Side-chain replacements in an antibody Fv directed at a 7-cyano-7-deazaguanine reductase

A site that places tryptophan, proline and leucine beside arginine and aspartate poses a chemical problem: a binder must cover nonpolar surface without stranding charges or backbone groups away from water. The target here was such a site, formed by loops and a short stretch of strand on the NADPH-dependent 7-cyano-7-deazaguanine reductase of Caldanaerobacter subterraneus subsp. tengcongensis.

Target sequence: MTDKYKERRFDIYGYEKIDKEVLESIEYEYPEKNTIVEYITDEFSSVCPWTGLPDNAKLTIRYIPHKKLVELKSLKYYLTSYRNVGILQEHAINRILDDLVEFLQPKFMEIIGEFQERGGIATRIIARYEKEEY

Starting Fv: VH: QVQLQQSGPRLVRPSQTLSLTCAISGDSVTSDKYVWSWIRQSPSRGLEWLGRTIYEGSWYNKYAVSVESRITVNPDTSRNQFTLQLNSVTPEDTALYYCARSPVEGPGPLTFDYWGQGTLVTVSS VL: QSALTQPASVSGSPGQSITISCTGTSSDIGYDNLVHWYQQHPDKAPKVLLYEVSKRASGVSSRFSGSKSGNTASLTISGLQAEDQADYHCQSIAEGAITVFGGGTKLTVL

All structures and effects came from computation, and none was measured in an experiment. Antibody residues are marked HC (heavy chain) or LC (light chain) and numbered sequentially along each chain; unmarked residues belong to the target. Each variant was compared with its parent, the best design at that point.

1. HC p.Val35Phe replaced a CDR-H1 valine that had no steady target contact. The variant was predicted to bind better and became the parent. The phenyl ring packed against Thr51 and Leu53, probably spanning a gap that valine was too short to fill.

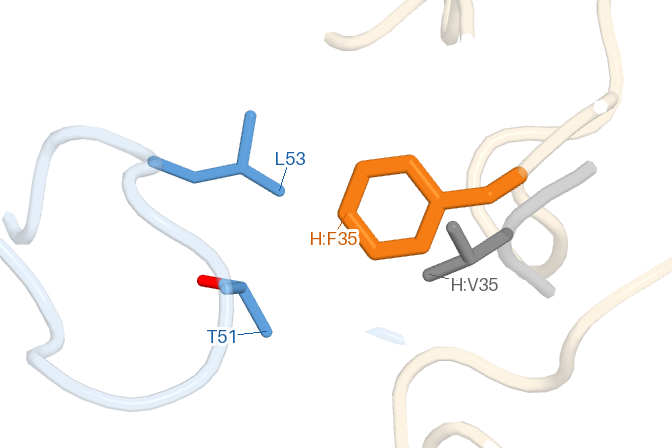
HC p.Val35Phe is shown beside Thr51 and Leu53, with the old side chain gray, the new one orange and target residues blue. In every panel, a dashed line is a polar contact in that particular model; the text follows the consensus of the predictions, so the two can differ.

2. HC p.Trp59Ile + LC p.Ile93Phe altered residues that lay against Tyr5 and Trp50, respectively. Predicted binding was far worse, and the parent was kept. The model could not place the antibody reliably, so no contacts explained the loss, and neither replacement could be singled out.

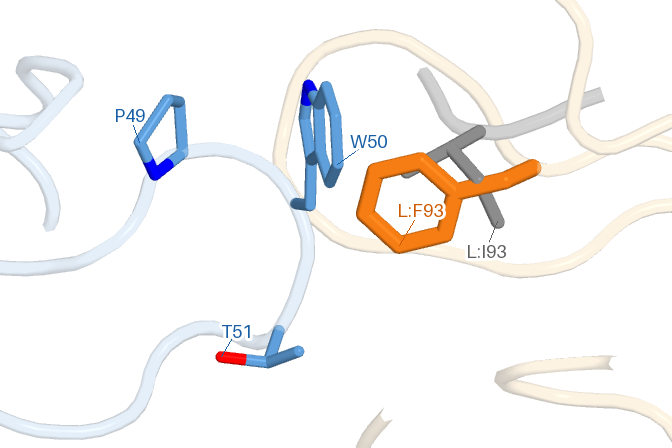
LC p.Ile93Phe is shown with Pro49, Trp50 and Thr51.

3. HC p.Glu56Gln + HC p.Trp59Tyr changed two CDR-H2 residues, the first salt-bridged to Arg118 and the second resting on Tyr5. Predicted binding was about the same, and neither was retained. Glutamine grazed Leu53, Arg118 and Gly119, while tyrosine met Arg8. The salt bridge may have contributed little, or new contacts may have offset its loss.

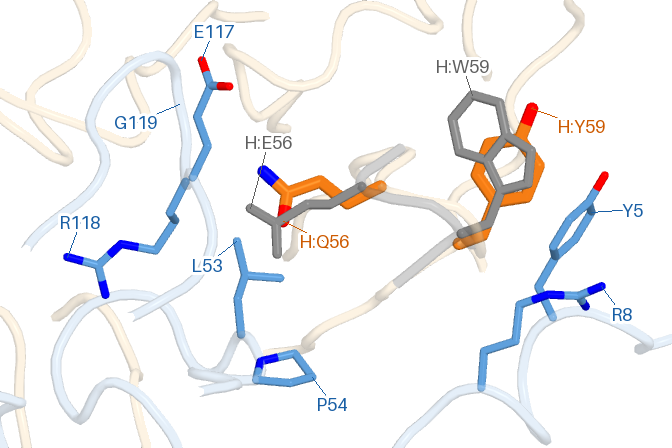
HC p.Glu56Gln + HC p.Trp59Tyr is shown with target residues including Tyr5, Arg8, Leu53 and Arg118.

4. HC p.Pro109Leu + LC p.Ile98Tyr replaced residues in CDR-H3 and CDR-L3 that lacked steady contacts in the parent. The pair was predicted to strengthen binding and was carried forward. In a shifted pose, leucine lay against Trp50 and tyrosine brushed Arg9. Better burial of the target indole was a plausible cause, although neither replacement was tested alone.

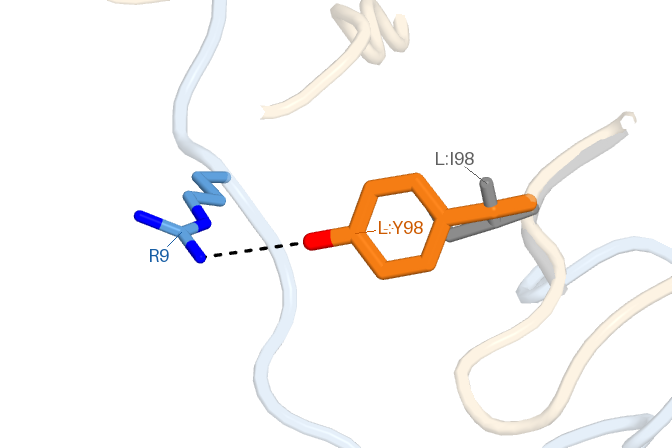
LC p.Ile98Tyr is shown beside Arg9.

5. LC p.Leu34Thr put a smaller, more polar residue at a CDR-L1 position touching Trp50. Modelled binding hardly changed, and the parent stood. The pose moved, but threonine still reached Trp50, which apparently sufficed.

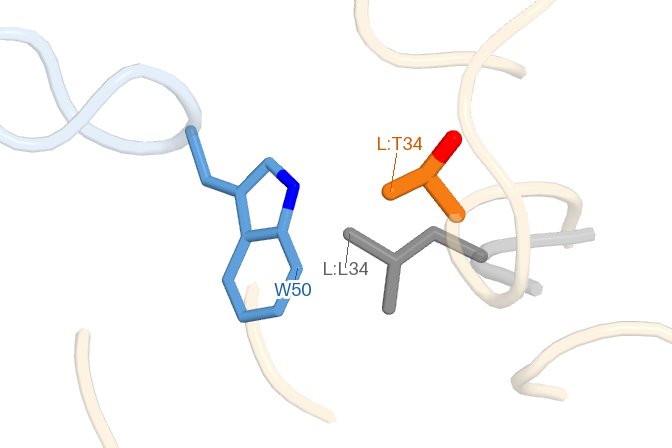
LC p.Leu34Thr is shown beside Trp50.

6. HC p.Phe35Tyr + HC p.Glu105Ser added a hydroxyl to the ring on Thr51 and Leu53 and shortened a side chain lying against Arg118. By the model, this variant was far less likely to bind, and it was set aside. No dependable pose emerged. Burying an unpaired hydroxyl could have been costly, but so could losing the glutamate.

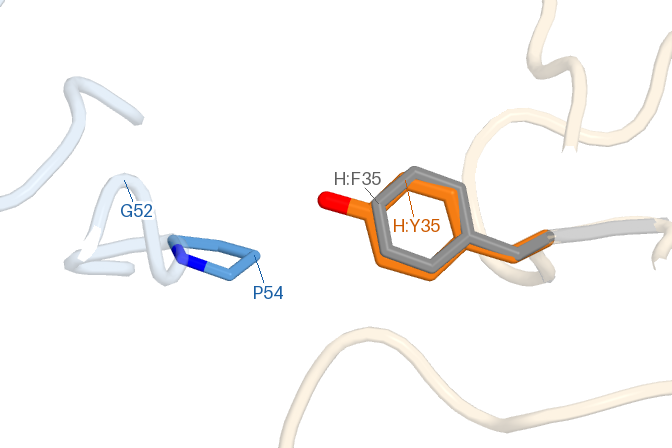
HC p.Phe35Tyr is shown with Gly52 and Pro54, the parent superimposed on the new pose.

7. HC p.Lys33Gln removed the charge from a CDR-H1 residue in contact with Gly119. Predicted affinity stayed similar, so lysine remained. Glutamine preserved the contact despite a shift in pose, suggesting that it needed no positive charge.

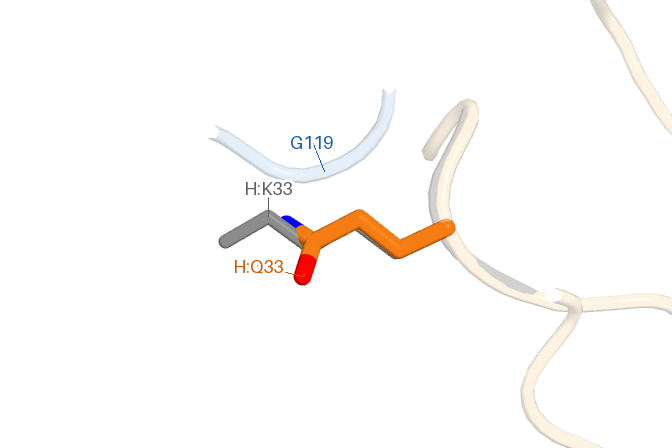
HC p.Lys33Gln is shown with Gly119, the parent superimposed on the new pose.

8. HC p.Glu56Tyr replaced the glutamate that both packed against Arg118 and formed a salt bridge with it. Predicted to bind more tightly, this variant became the parent. Tyrosine contacted Leu53, Pro54 and Arg118 and hydrogen-bonded to the arginine. It probably suited this boundary by covering nonpolar surface while still offering a polar partner.

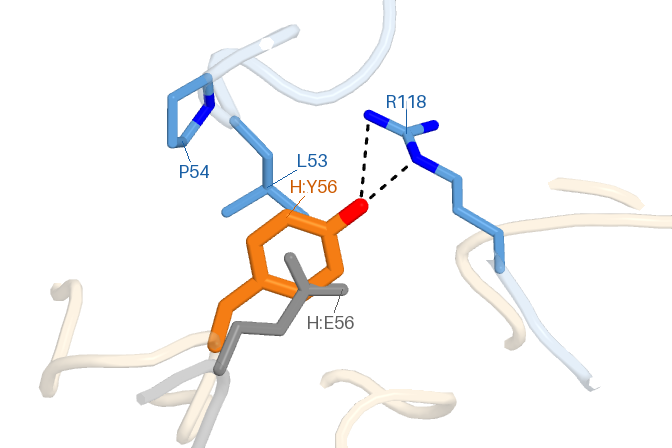
HC p.Glu56Tyr is shown with Leu53, Pro54 and Arg118.

9. LC p.Asp28Asn neutralized a CDR-L1 residue with no persistent target contact. Computed binding was essentially unaltered, and the replacement was not kept. Asparagine likewise stayed clear of the target, consistent with a position outside the interface.

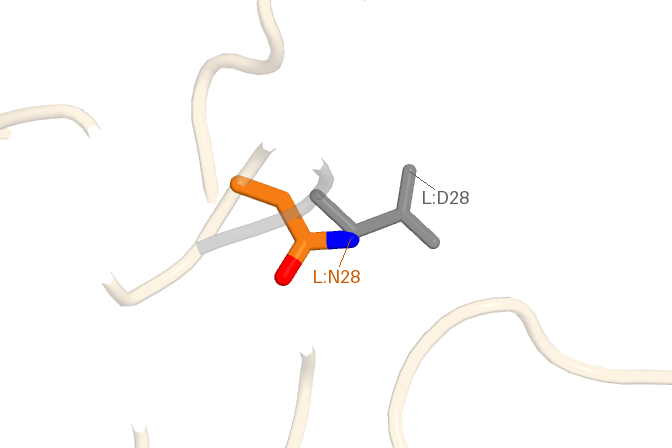
LC p.Asp28Asn is shown with the parent superimposed on the new pose and no target residue near enough to draw.

10. LC p.Ala57Pro + LC p.Thr99Trp changed residues in CDR-L2 and CDR-L3, neither steadily touching the target. The pair was predicted to weaken binding and was dropped. The new tryptophan only skimmed Trp50, and LC Ala97 lost contact with Thr51. Either added bulk in CDR-L3 or proline's backbone constraint could have been responsible.

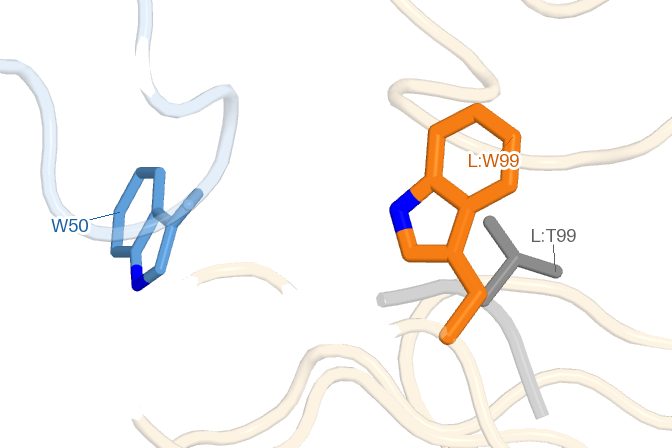
LC p.Thr99Trp is shown beside Trp50.

11. LC p.Tyr31Val removed a CDR-L1 ring that rested on Trp50. The variant was predicted to bind about as well as the parent, which was retained. Valine made no lasting contact, implying that this ring contributed little.

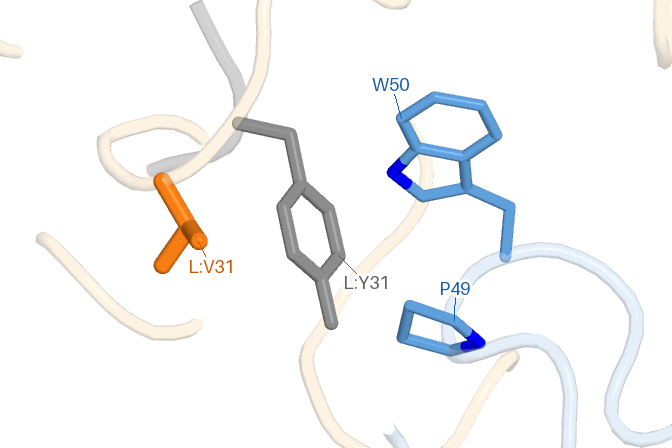
LC p.Tyr31Val is shown with Pro49 and Trp50.

12. HC p.Phe35His + LC p.Ala97Tyr replaced two residues touching Thr51, the first also touching Leu53. Binding was predicted to be far weaker, and both were discarded. Tyrosine hydrogen-bonded to Asp11 and contacted Ile12, Trp50, Thr51 and Gly52, but histidine scarcely reached Thr51, and HC Arg52 lost its hydrogen bond to that residue's backbone. The new contacts apparently could not compensate for disruption around Thr51.

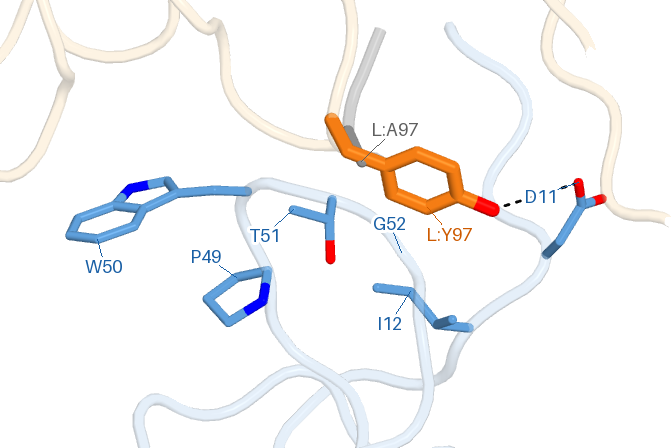
LC p.Ala97Tyr is shown with Asp11, Ile12 and Pro49 through Gly52.

13. HC p.Tyr55Leu + LC p.Thr99Tyr altered two residues without stable target contacts. The model rated the variant less likely to bind, and the parent stayed. The new tyrosine hydrogen-bonded to the Trp50 backbone, so the contacts did not explain the decline.

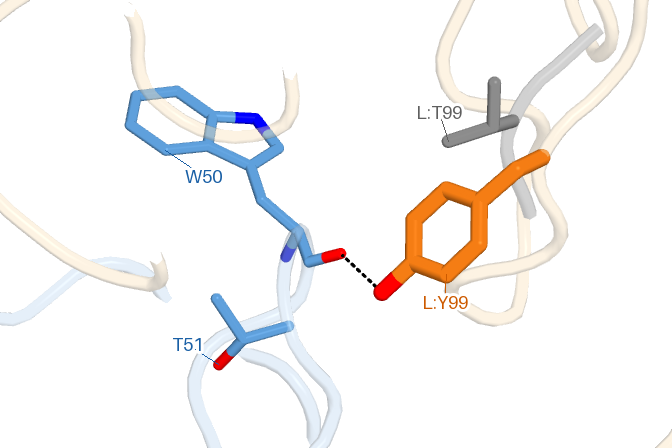
LC p.Thr99Tyr is shown with Trp50 and Thr51.

14. LC p.Ile93Trp + LC p.Tyr98Trp enlarged CDR-L3 residues lying against Trp50 and Arg9, respectively. There was little change in predicted binding, and neither was adopted. LC Trp93 packed against Trp50 and hydrogen-bonded to the backbone of Pro49 and Trp50, while LC Trp98 only grazed Arg9. Losses, including the contact of HC Leu110 with Thr51, may have balanced the gains.

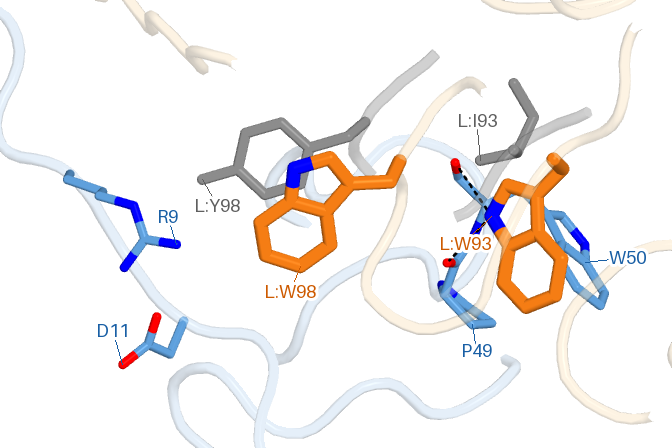
LC p.Ile93Trp + LC p.Tyr98Trp is shown with Arg9, Asp11, Pro49 and Trp50.

15. HC p.Phe35His + HC p.Leu110Asn put polar residues in place of the phenylalanine on Thr51 and Leu53 and the leucine on Trp50 and Thr51. The variant was predicted to bind far worse and was not pursued. Its pose was unresolved, perhaps because too much nonpolar cover around Thr51 had been removed.

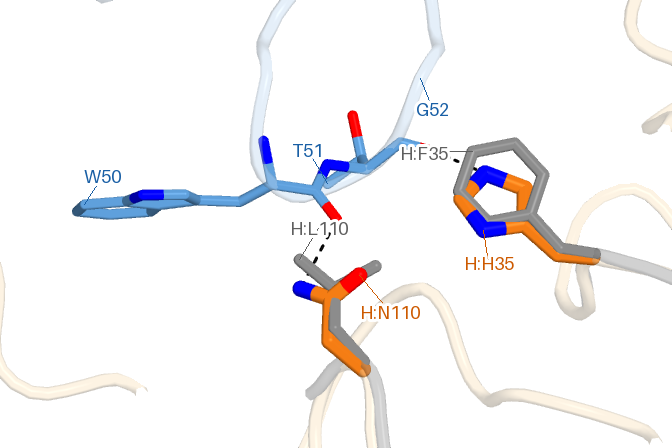
HC p.Phe35His + HC p.Leu110Asn is shown with Trp50, Thr51 and Gly52, the parent superimposed on the new pose.

16. LC p.Tyr98Trp, now alone, replaced the tyrosine lying against Arg9. Expected affinity was much the same, and tyrosine was kept. Tryptophan found no steady partner, suggesting that the Arg9 contact was dispensable.

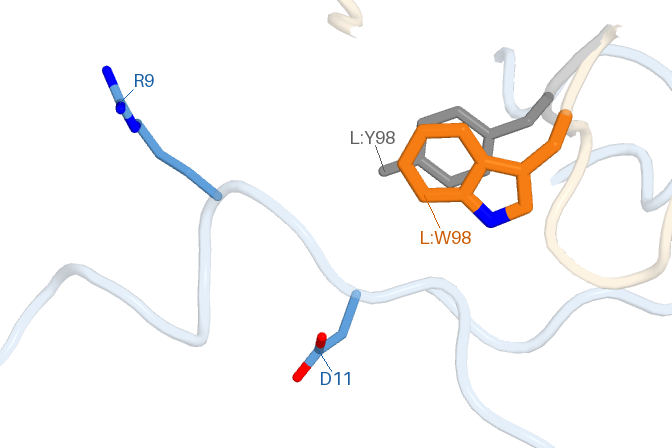
LC p.Tyr98Trp is shown with Arg9 and Asp11.

17. LC p.Gly96Ile added a branched side chain where glycine had lightly touched Ile12. It was predicted to weaken binding and was left out. Isoleucine reached Ile12, Tyr13, Pro49 and Gly86, but the pose shifted, and HC Leu110 and LC Ala97 both parted from Thr51. Peripheral packing seemed to have come at the expense of central packing.

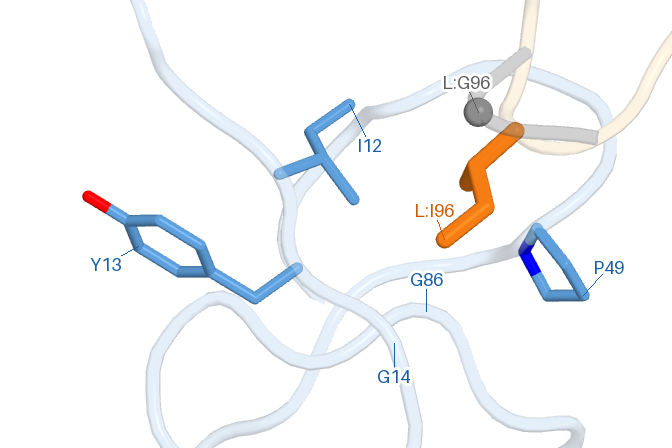
LC p.Gly96Ile is shown with Ile12, Tyr13, Gly14, Pro49 and Gly86, the parent superimposed on the new pose.

18. LC p.Asn33Gly removed a CDR-L1 side chain in marginal contact with Trp50. The variant was predicted to bind more weakly, so asparagine remained. Glycine still brushed Trp50, but the pose moved and neighboring LC Leu34 lost its contact with that residue, possibly because the loop had become more flexible.

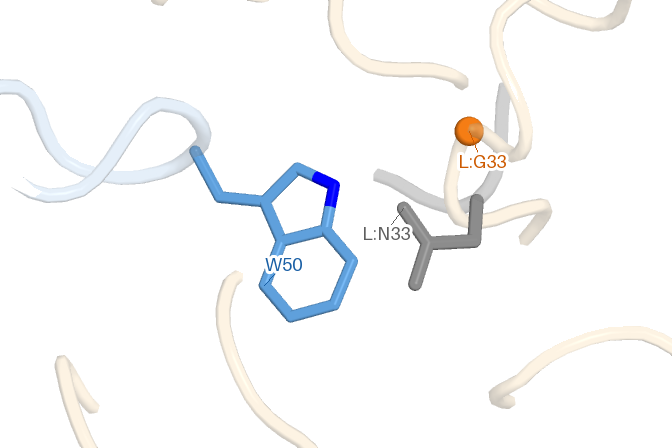
LC p.Asn33Gly is shown beside Trp50.

19. HC p.Leu110Asn, on its own, replaced the CDR-H3 leucine covering Trp50 and Thr51. Predicted binding worsened, and leucine was retained. Asparagine hydrogen-bonded to the Trp50 backbone, which probably did not repay the lost hydrophobic packing. The decline was smaller than in variant 15, implying that HC His35 had added to the loss there.

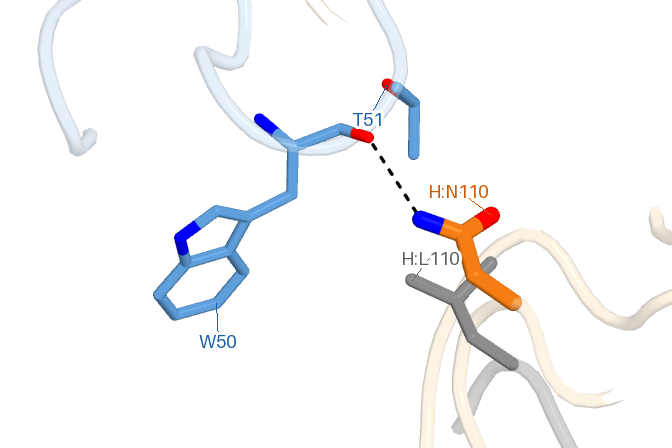
HC p.Leu110Asn is shown with Trp50 and Thr51.

The best design overall was variant 8, carrying HC p.Val35Phe + HC p.Glu56Tyr + HC p.Pro109Leu + LC p.Ile98Tyr. It was predicted to bind far better than the starting Fv, with moderate confidence in the modelled interface.

Final Fv: VH: QVQLQQSGPRLVRPSQTLSLTCAISGDSVTSDKYFWSWIRQSPSRGLEWLGRTIYYGSWYNKYAVSVESRITVNPDTSRNQFTLQLNSVTPEDTALYYCARSPVEGPGLLTFDYWGQGTLVTVSS VL: QSALTQPASVSGSPGQSITISCTGTSSDIGYDNLVHWYQQHPDKAPKVLLYEVSKRASGVSSRFSGSKSGNTASLTISGLQAEDQADYHCQSIAEGAYTVFGGGTKLTVL

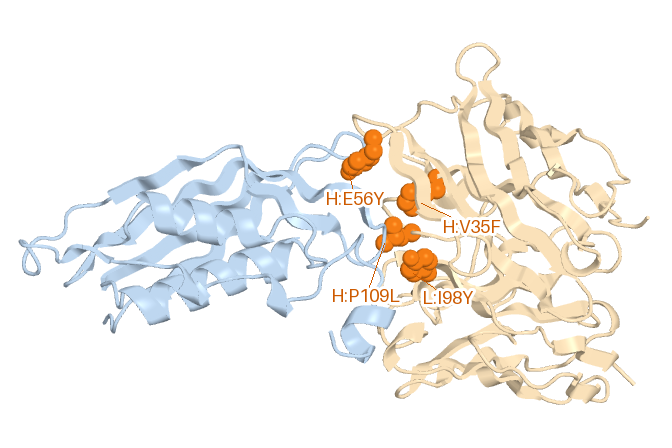
The whole final complex is shown with the target pale blue, the binder pale orange and side chains that differ from the start as orange spheres.

Taken together, the predictions favored a binder that covered Trp50 through Pro54 with largely nonpolar side chains. They preferred phenylalanine at HC 35 against Thr51 and Leu53, leucine at HC 110 against Trp50 and Thr51, and tyrosine at HC 56, where a ring and a hydroxyl could serve Leu53, Pro54 and Arg118 together. HC Leu109 on Trp50, LC Ala97 on Thr51 and the hydrogen bond from HC Arg52 to the Thr51 backbone accompanied this core, though their separate contributions were untested. HC 33 and LC 31, 34 and 98 tolerated substitution with little predicted effect.

The predictions argued against histidine at HC 35, asparagine at HC 110, a bulky side chain at LC 96 and glycine at LC 33. Tyrosine at HC 35 and large aromatics at LC 99 were also suspect, but appeared only in paired replacements. Above all, the model favored preserving the packing around Trp50 and Thr51, since no variant that traded it for other contacts was predicted to bind better.